# Mutations in a minibinder against Brumimicrobium FabZ

Target, FabZ from Brumimicrobium: MESIISEHEIQNLLPQKAPFTMVSHLLSFDSESIKTGLNIEDHNIFIEEGCFNESGMIENIAQSIALHIGYRYQLLNIEAPLGYIGAVNKVQLFKRPKVNSEIVTVVNVIKEFMGVTLVEGKVLCNDEIMLTASMKTVLSET

Starting binder: ESEIDKLDKELKKLLEKIPDSDIKDIIKYAMDNYSFFEDFAKEDMSDPDADKPEEVSIFLRYQKSLLKFLKKQ

The predicted pose of the binder on its target:
């Protein structure tokens, strides 16, 4: 799994720090989407019965959105504002990834209006869908 | 008193016992990040016979995961 930036750089772009960081790789990026990676380690906060639970996958999607914003603003050489989760909708859980698996998360920006961003997120493990969700984020003014 | 309110109180109590640190600040942020779920979940839990939406179940599990982590500190 090859990352565009280091895990250290990802942590610097995110408000969530270790051990709460739920993204370790930036796999691809454009103006309307991001693909991230995470290795599911046994000490992760969201491990339950040897699996990464749905709350962890929602947090992984949320942090992927935060990374999309943070990386975009870094490329523009502008300080990124803080963001908050305003809504989580249409959550479908198919399967929980096991400890020592790698997940890939794809987030597509659907609509962006006045600091509110609507996205759709999908968590994959071994090309199999684990969870899908729609989310809205709200940016604060800096 | 809802289950979410009970877990929130327990989380805050344990967090207060942790010395000031980066870990303490990170968990405070994590608890605040989903505050909107708290209001939604309280409305759903007013009827004990009502089915909980998937989002409420995810928030309860989020609180339980944080609680488990804090008990190890």
């Amino acid at each position: 799994m090859e990352s565009i930036i280091s895990e250290h750089e990802i942590q610097n772009l995110l408000p969530q720090k270790a051990p709460f960081t739920m993204v370790s790789h930036l796999l691809s990026f454009d103006s309307e989407s991001i693909k991230t990676g995470l290795n599911i380690e046994d000490h992760n906060i969201f491990i339950e019965e040897g699996c990464f639970n749905e709350s962890g996958m929602i947090e992984n999607i949320a942090q992927s959105i935060a990374l999309h914003i943070g990386y975009r603003y870094q490329l523009l050489n502008i300080e990124a504002p803080l963001g908050y989760i305003g809504a989580v909708n249409k959550v479908q859980l198919f399967k929980r990834p096991k400890v020592n698996s790698e997940i890939v998360t794809v987030v597509n920006v659907i609509k962006e209006f006045m600091g509110v961003t609507l996205v759709e997120g999908k968590v994959l493990c071994n090309d199999e869908i684990m969870l899908t969700a729609s989310m809205k984020t709200v940016l604060s003014e800096t | 008193e809802s289950e979410i309110d009970k877990l929130d109180k327990e989380l805050k109590k344990l967090l207060e016992k942790i010395p000031d640190s980066d870990i303490k600040d990170i968990i405070k942020y994590a608890m605040d990040n989903y505050s909107f779920f708290e209001d939604f979940a309280k409305e759903d839990m007013s009827d004990p016979d009502a089915d909980k939406p998937e989002e409420v179940s995810i928030f309860l599990r989020y609180q339980k995961s944080l609680l488990k982590f804090l008990k190890k500190q």

All structures and effects on binding are computed estimates, not measurements.

## F37P/Y62D/S65A

Binder F37 lay against target V88. Y62 contacted target F20, F46 and S55, and S65 touched F46 and hydrogen-bonded to N53. F37P/Y62D/S65A presumably made a far poorer binder than the starting design, which remained the incumbent (the best so far). No reliable pose emerged, perhaps because proline disrupts helices and aspartate suits aromatic neighbours poorly.

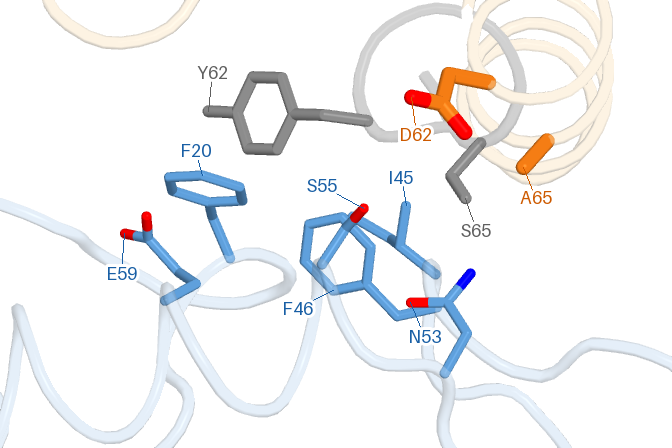
Y62D and S65A, laid onto the earlier pose near target F20, F46 and N53, with old side chains gray, new ones orange and target residues blue. Throughout, dashed lines are the polar contacts of just the one model drawn; a bond that most other predictions lack is treated as absent in the text.

## F36I/E55V/R61K

Binder F36 rested on target I85 and G86, E55 touched V88, and R61 formed salt bridges with target E48 and E54. The mutant was predicted to stick less well than the incumbent. K61 kept both bridges, while I36 moved to target Y84 and V55 only grazed V88, suggesting that the smaller replacements fitted the target strands less well.

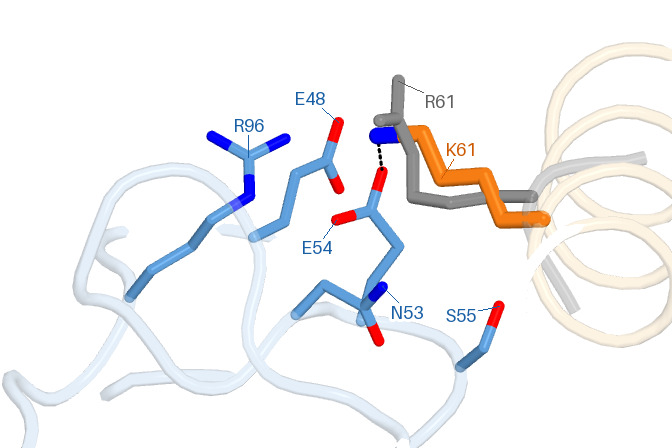
R61K beside target E48, E54 and R96.

## E54F

Binder E54, in helix 3, touched target V91. The E54F variant's predicted affinity rose, and it became the incumbent. F54 contacted both V91 and L93, a greasy patch that probably suits an aromatic ring better than a carboxylate.

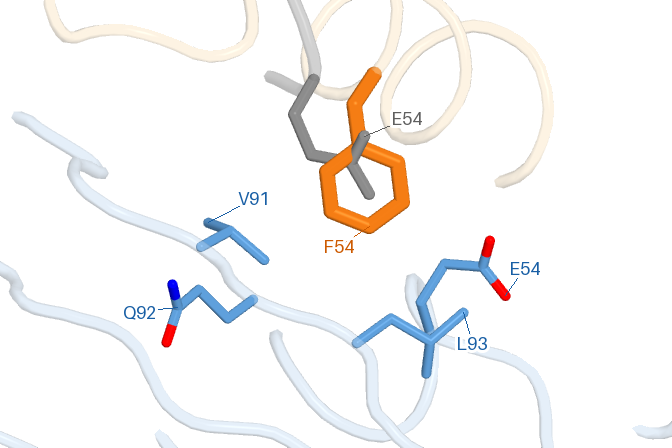
E54F beside target V91 and L93.

## F37W/F40R/I58M

Binder F37 contacted target V88, F40 brushed N89, and I58 nestled among target E54, S55 and V91. F37W/F40R/I58M presumably left binding far inferior to the incumbent's. Without a dependable pose, the cause could not be assigned.

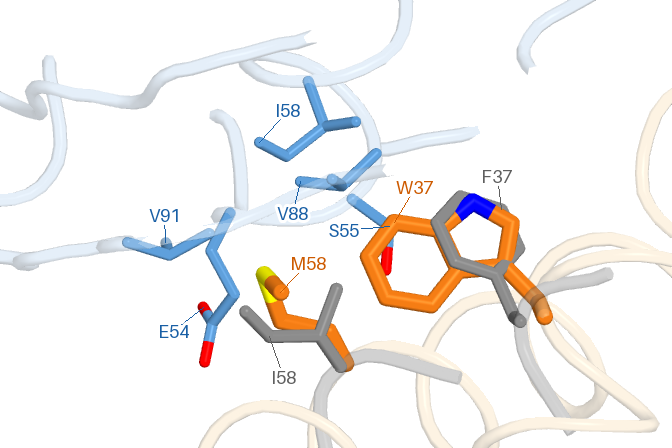
I58M and F37W near target S55, V88 and V91.

## F36G/F54K/I58L

This step altered binder F36 (on target I85 and G86), F54 (on V91 and L93) and I58 (on E54, S55 and V91). The mutant was expected to stick far worse, and its placement was uncertain. Losing two aromatic rings may have removed too much hydrophobic surface.

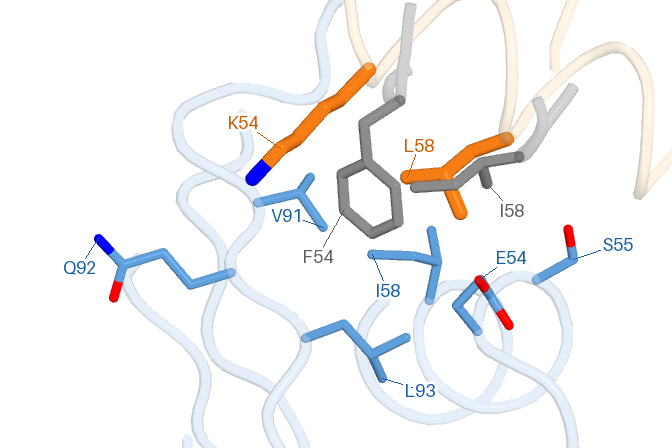
I58L and F54K near target S55, V91 and L93.

## D44S/I58V/F69I

Binder D44 grazed target N89, I58 contacted E54, S55 and V91, and F69 covered P19 and I45. Predicted affinity sank far below the incumbent's, again without a credible pose. Three sharp drops now shared a change at binder I58, hinting at a tight fit there, although none isolated it.

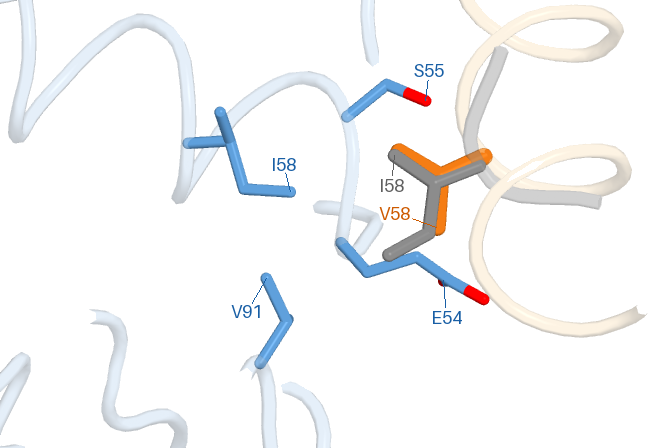
I58V among target E54, S55 and V91.

## R61K

Binder R61 paired with target E48 and E54, close to the like-charged R96. R61K alone presumably left binding on par with the incumbent's and was not retained. Lysine preserved both salt bridges, suggesting that either cation served and that the earlier decline with F36I/E55V/R61K arose from the other mutations.

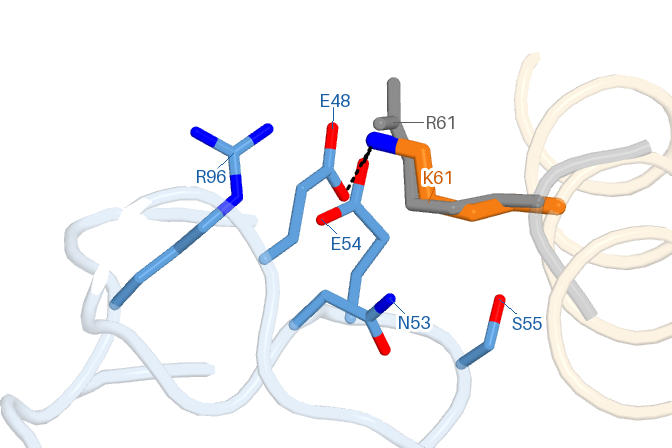
R61K facing target E48 and E54.

## S21E/Y62Q/S65V

Binder S21, in a loop, had no stable contact. Y62 lay on target F20, F46 and S55, while S65 touched I45 and F46 and hydrogen-bonded to N53. The mutant was predicted to stick far worse, with no well-defined pose. As in the first step, loss of the Y62 ring was a plausible but unproven cause.

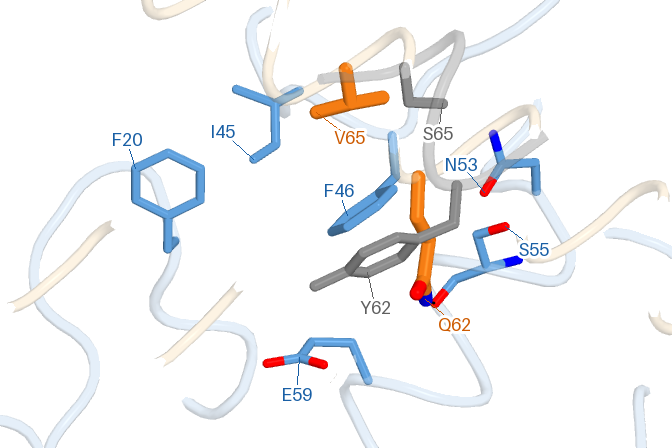
Y62Q and S65V near target F20, F46 and N53.

## I26Q/F37W/S65V

Binder I26 contacted target K17 and F20, F37 touched V88, and S65 met I45, F46 and N53. The variant's affinity probably rose, and it replaced the incumbent.

Q26 hydrogen-bonded to the backbone of target P15 and K17 while still touching F20. W37 stayed on V88, and V65 kept I45 and F46 but lost the N53 hydrogen bond. Binder N33 also gained a backbone hydrogen bond with target I85. Satisfying the target loop's backbone may have helped, though no mutation was isolated. F37W and S65V were evidently tolerable in this combination, despite their earlier showing.

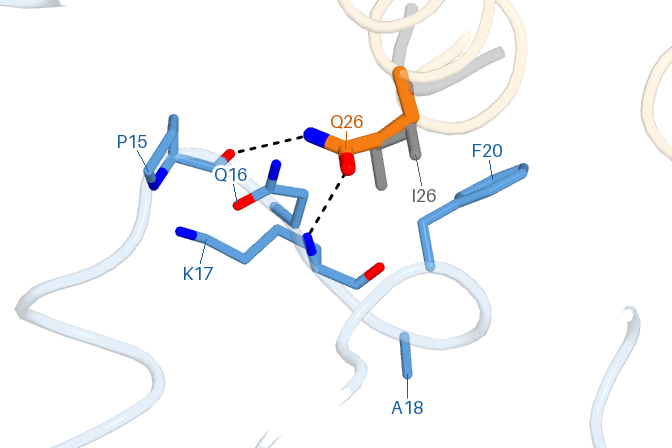
I26Q against target P15, K17 and F20.

## Y34Q/E55F/Y62W

Binder Y34 touched target I85, and both Y34 and Y62 hydrogen-bonded to target E59. Y62 also met F46 and S55, while binder E55 bonded to the backbone of K90 and V91. Y34Q/E55F/Y62W presumably made the binder far inferior. Q34 scarcely reached E59, F55 lay on V88, and W62 touched F20, F46 and E59. The new packing apparently could not replace the lost hydrogen bonds.

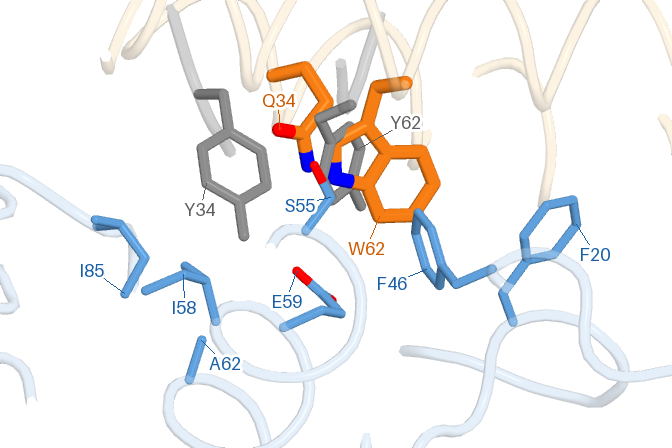
Y62W and Y34Q near target F46, E59 and I85.

## I23S/I27M/F40L

Binder I23 skimmed target A18, P19 and F20, I27 contacted F20, and F40 had no persistent partner. The mutant was expected to stick less well. S23 lost contact, M27 stayed on F20, and L40 grazed G86. These small changes did not clearly explain the decline.

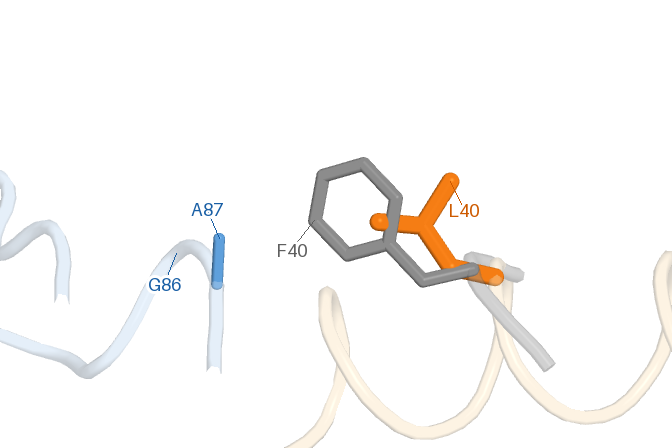
F40L beside target G86 and A87.

## R61W

Binder R61 bridged target E48 and E54. With R61W, predicted affinity fell far below the incumbent's. W61 lay against E48, N53 and S55 without either salt bridge, and binder N33 and Y34 lost their hydrogen bonds to the target. Bulk probably could not substitute for positive charge at this acidic site.

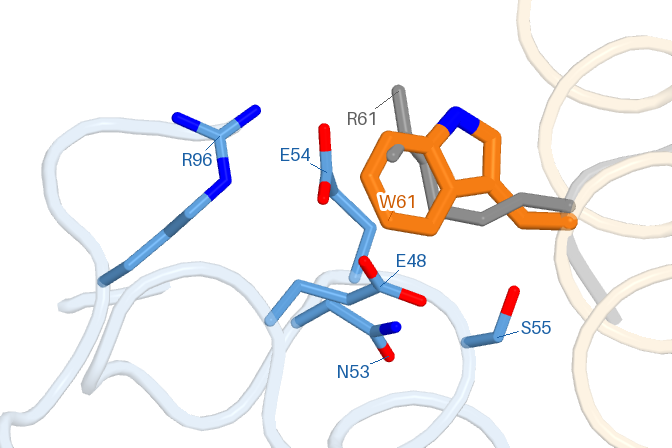
R61W among target E48, N53, E54 and S55.

## Y34Q

Binder Y34 hydrogen-bonded to target E59 and rested on I85. Y34Q alone presumably weakened binding. Q34 made no lasting contact, and binder N33 lost its backbone bond to I85. Glutamine was probably too short and flexible to replace tyrosine.

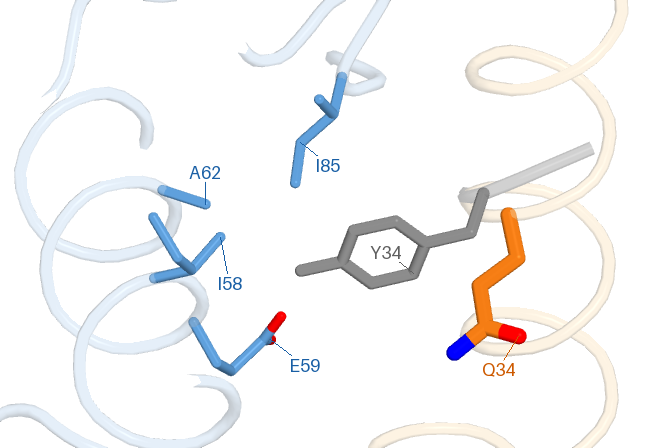
Y34Q near target E59 and I85.

## I27F/R61H/Y62I

Binder I27 touched target F20, R61 paired with E48 and E54, and Y62 contacted F46, S55 and E59. The mutant was predicted to stick far worse. The pose shifted, with F27 still on F20, H61 hydrogen-bonded to S55, and I62 touching only F46. Losing both salt bridges and the tyrosine's hydrogen bonds was a likely cause.

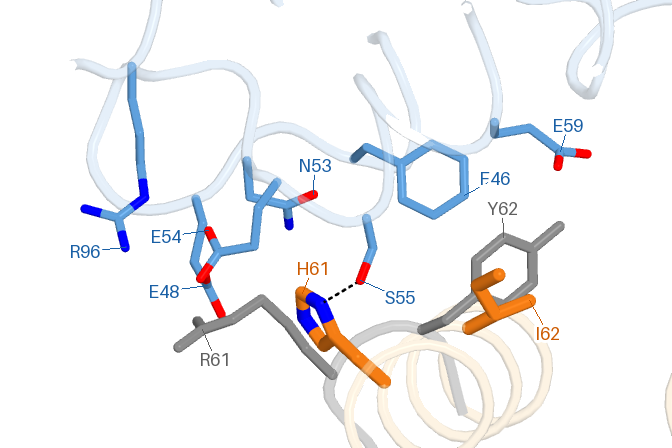
R61H and Y62I near target F46, E48, E54 and E59.

## Q26L/R61E/L66F

Binder Q26 bonded to the backbone of target P15 and K17, R61 bridged E48 and E54, and L66 brushed F20. The variant's affinity probably dropped steeply. F66 settled on F20, but L26 touched only K17 and E61 only S55. Leucine could not supply glutamine's hydrogen bonds, and the target's glutamates likely repelled E61.

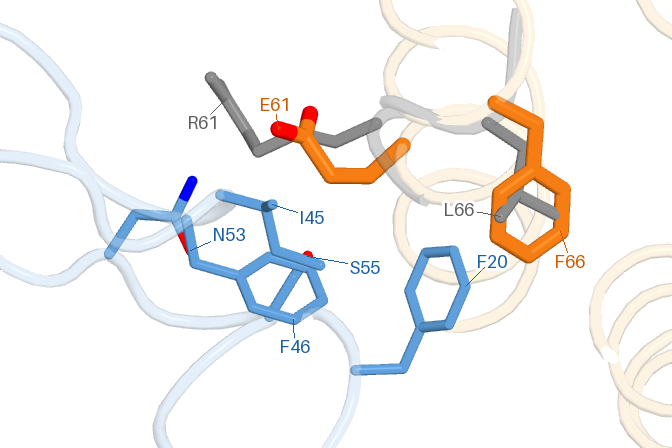
R61E and L66F near target F20, N53 and S55, with the old binder laid onto the new pose.

## W37M

Binder W37 lay against target V88. W37M presumably made the binder inferior to the incumbent. M37 contacted I85 and G86 instead, and binder N33 lost its backbone bond to I85. A rigid ring may seat helix 2 against this strand better than a flexible chain does.

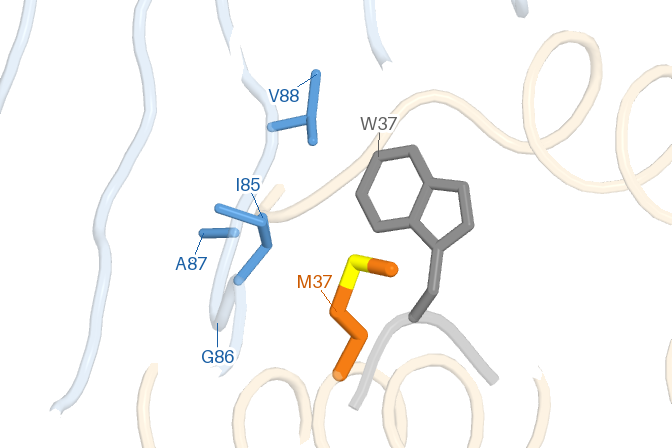
W37M along target I85, G86 and V88.

## N33Q/R61K

Binder N33 hydrogen-bonded to the backbone of target I85, and R61 paired with E48 and E54. The mutant was predicted to stick better and became the incumbent.

Q33 kept the backbone-to-backbone bond and packed against I85, while K61 preserved both salt bridges. Binder W37 gained packing and a backbone bond with I85, and F36 reached V138, although Y34 lost its contacts with E59 and I85. Closer seating of helix 2 may explain the gain. R61K had been neutral on an earlier incumbent, which points toward N33Q, but that mutation was never tested alone.

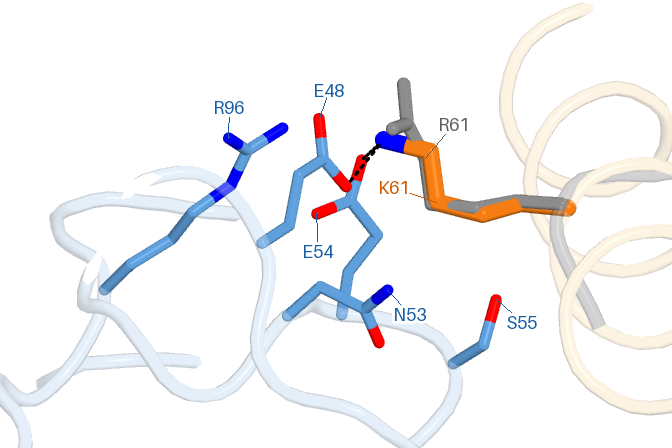
R61K beside target E48, N53, E54 and S55.

## The final design

The best design carried I26Q/N33Q/F37W/E54F/R61K/S65V. It was predicted to bind far better than the starting design, with a confidently modelled interface.

Final binder: ESEIDKLDKELKKLLEKIPDSDIKDQIKYAMDQYSFWEDFAKEDMSDPDADKPFEVSIFLKYQKVLLKFLKKQ

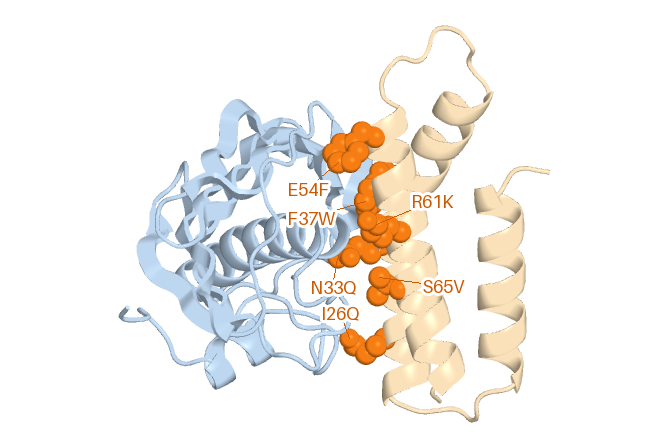
The final complex, with the target pale blue, the binder pale orange and side chains that differ from the start as orange spheres.

## What the target wants from a binder

On binder helix 3, the predictions favor lysine or arginine at 61, facing target E48 and E54, and phenylalanine at 54, covering V91 and L93, both supported by single mutations. Combined mutations suggest keeping I58 and Y62 against target S55, and E55 bonded to the backbone of K90 and V91. Hydrophobic V65 and F69 cover the region around target I45.

On helix 2, they favor aromatics at 36 and 37 along the target strand from Y84 to V88, and tyrosine over glutamine at 34, although Y34 lost its contacts in the final model. Glutamines at 26, bonding to the backbone of target P15 and K17, and at 33, against I85, were favored only in combination with other mutations.

The predictions argue against neutral or acidic residues at 61, methionine at 37 and, less conclusively, replacing I58 or Y62 or trading hydrogen bonds for hydrophobic bulk.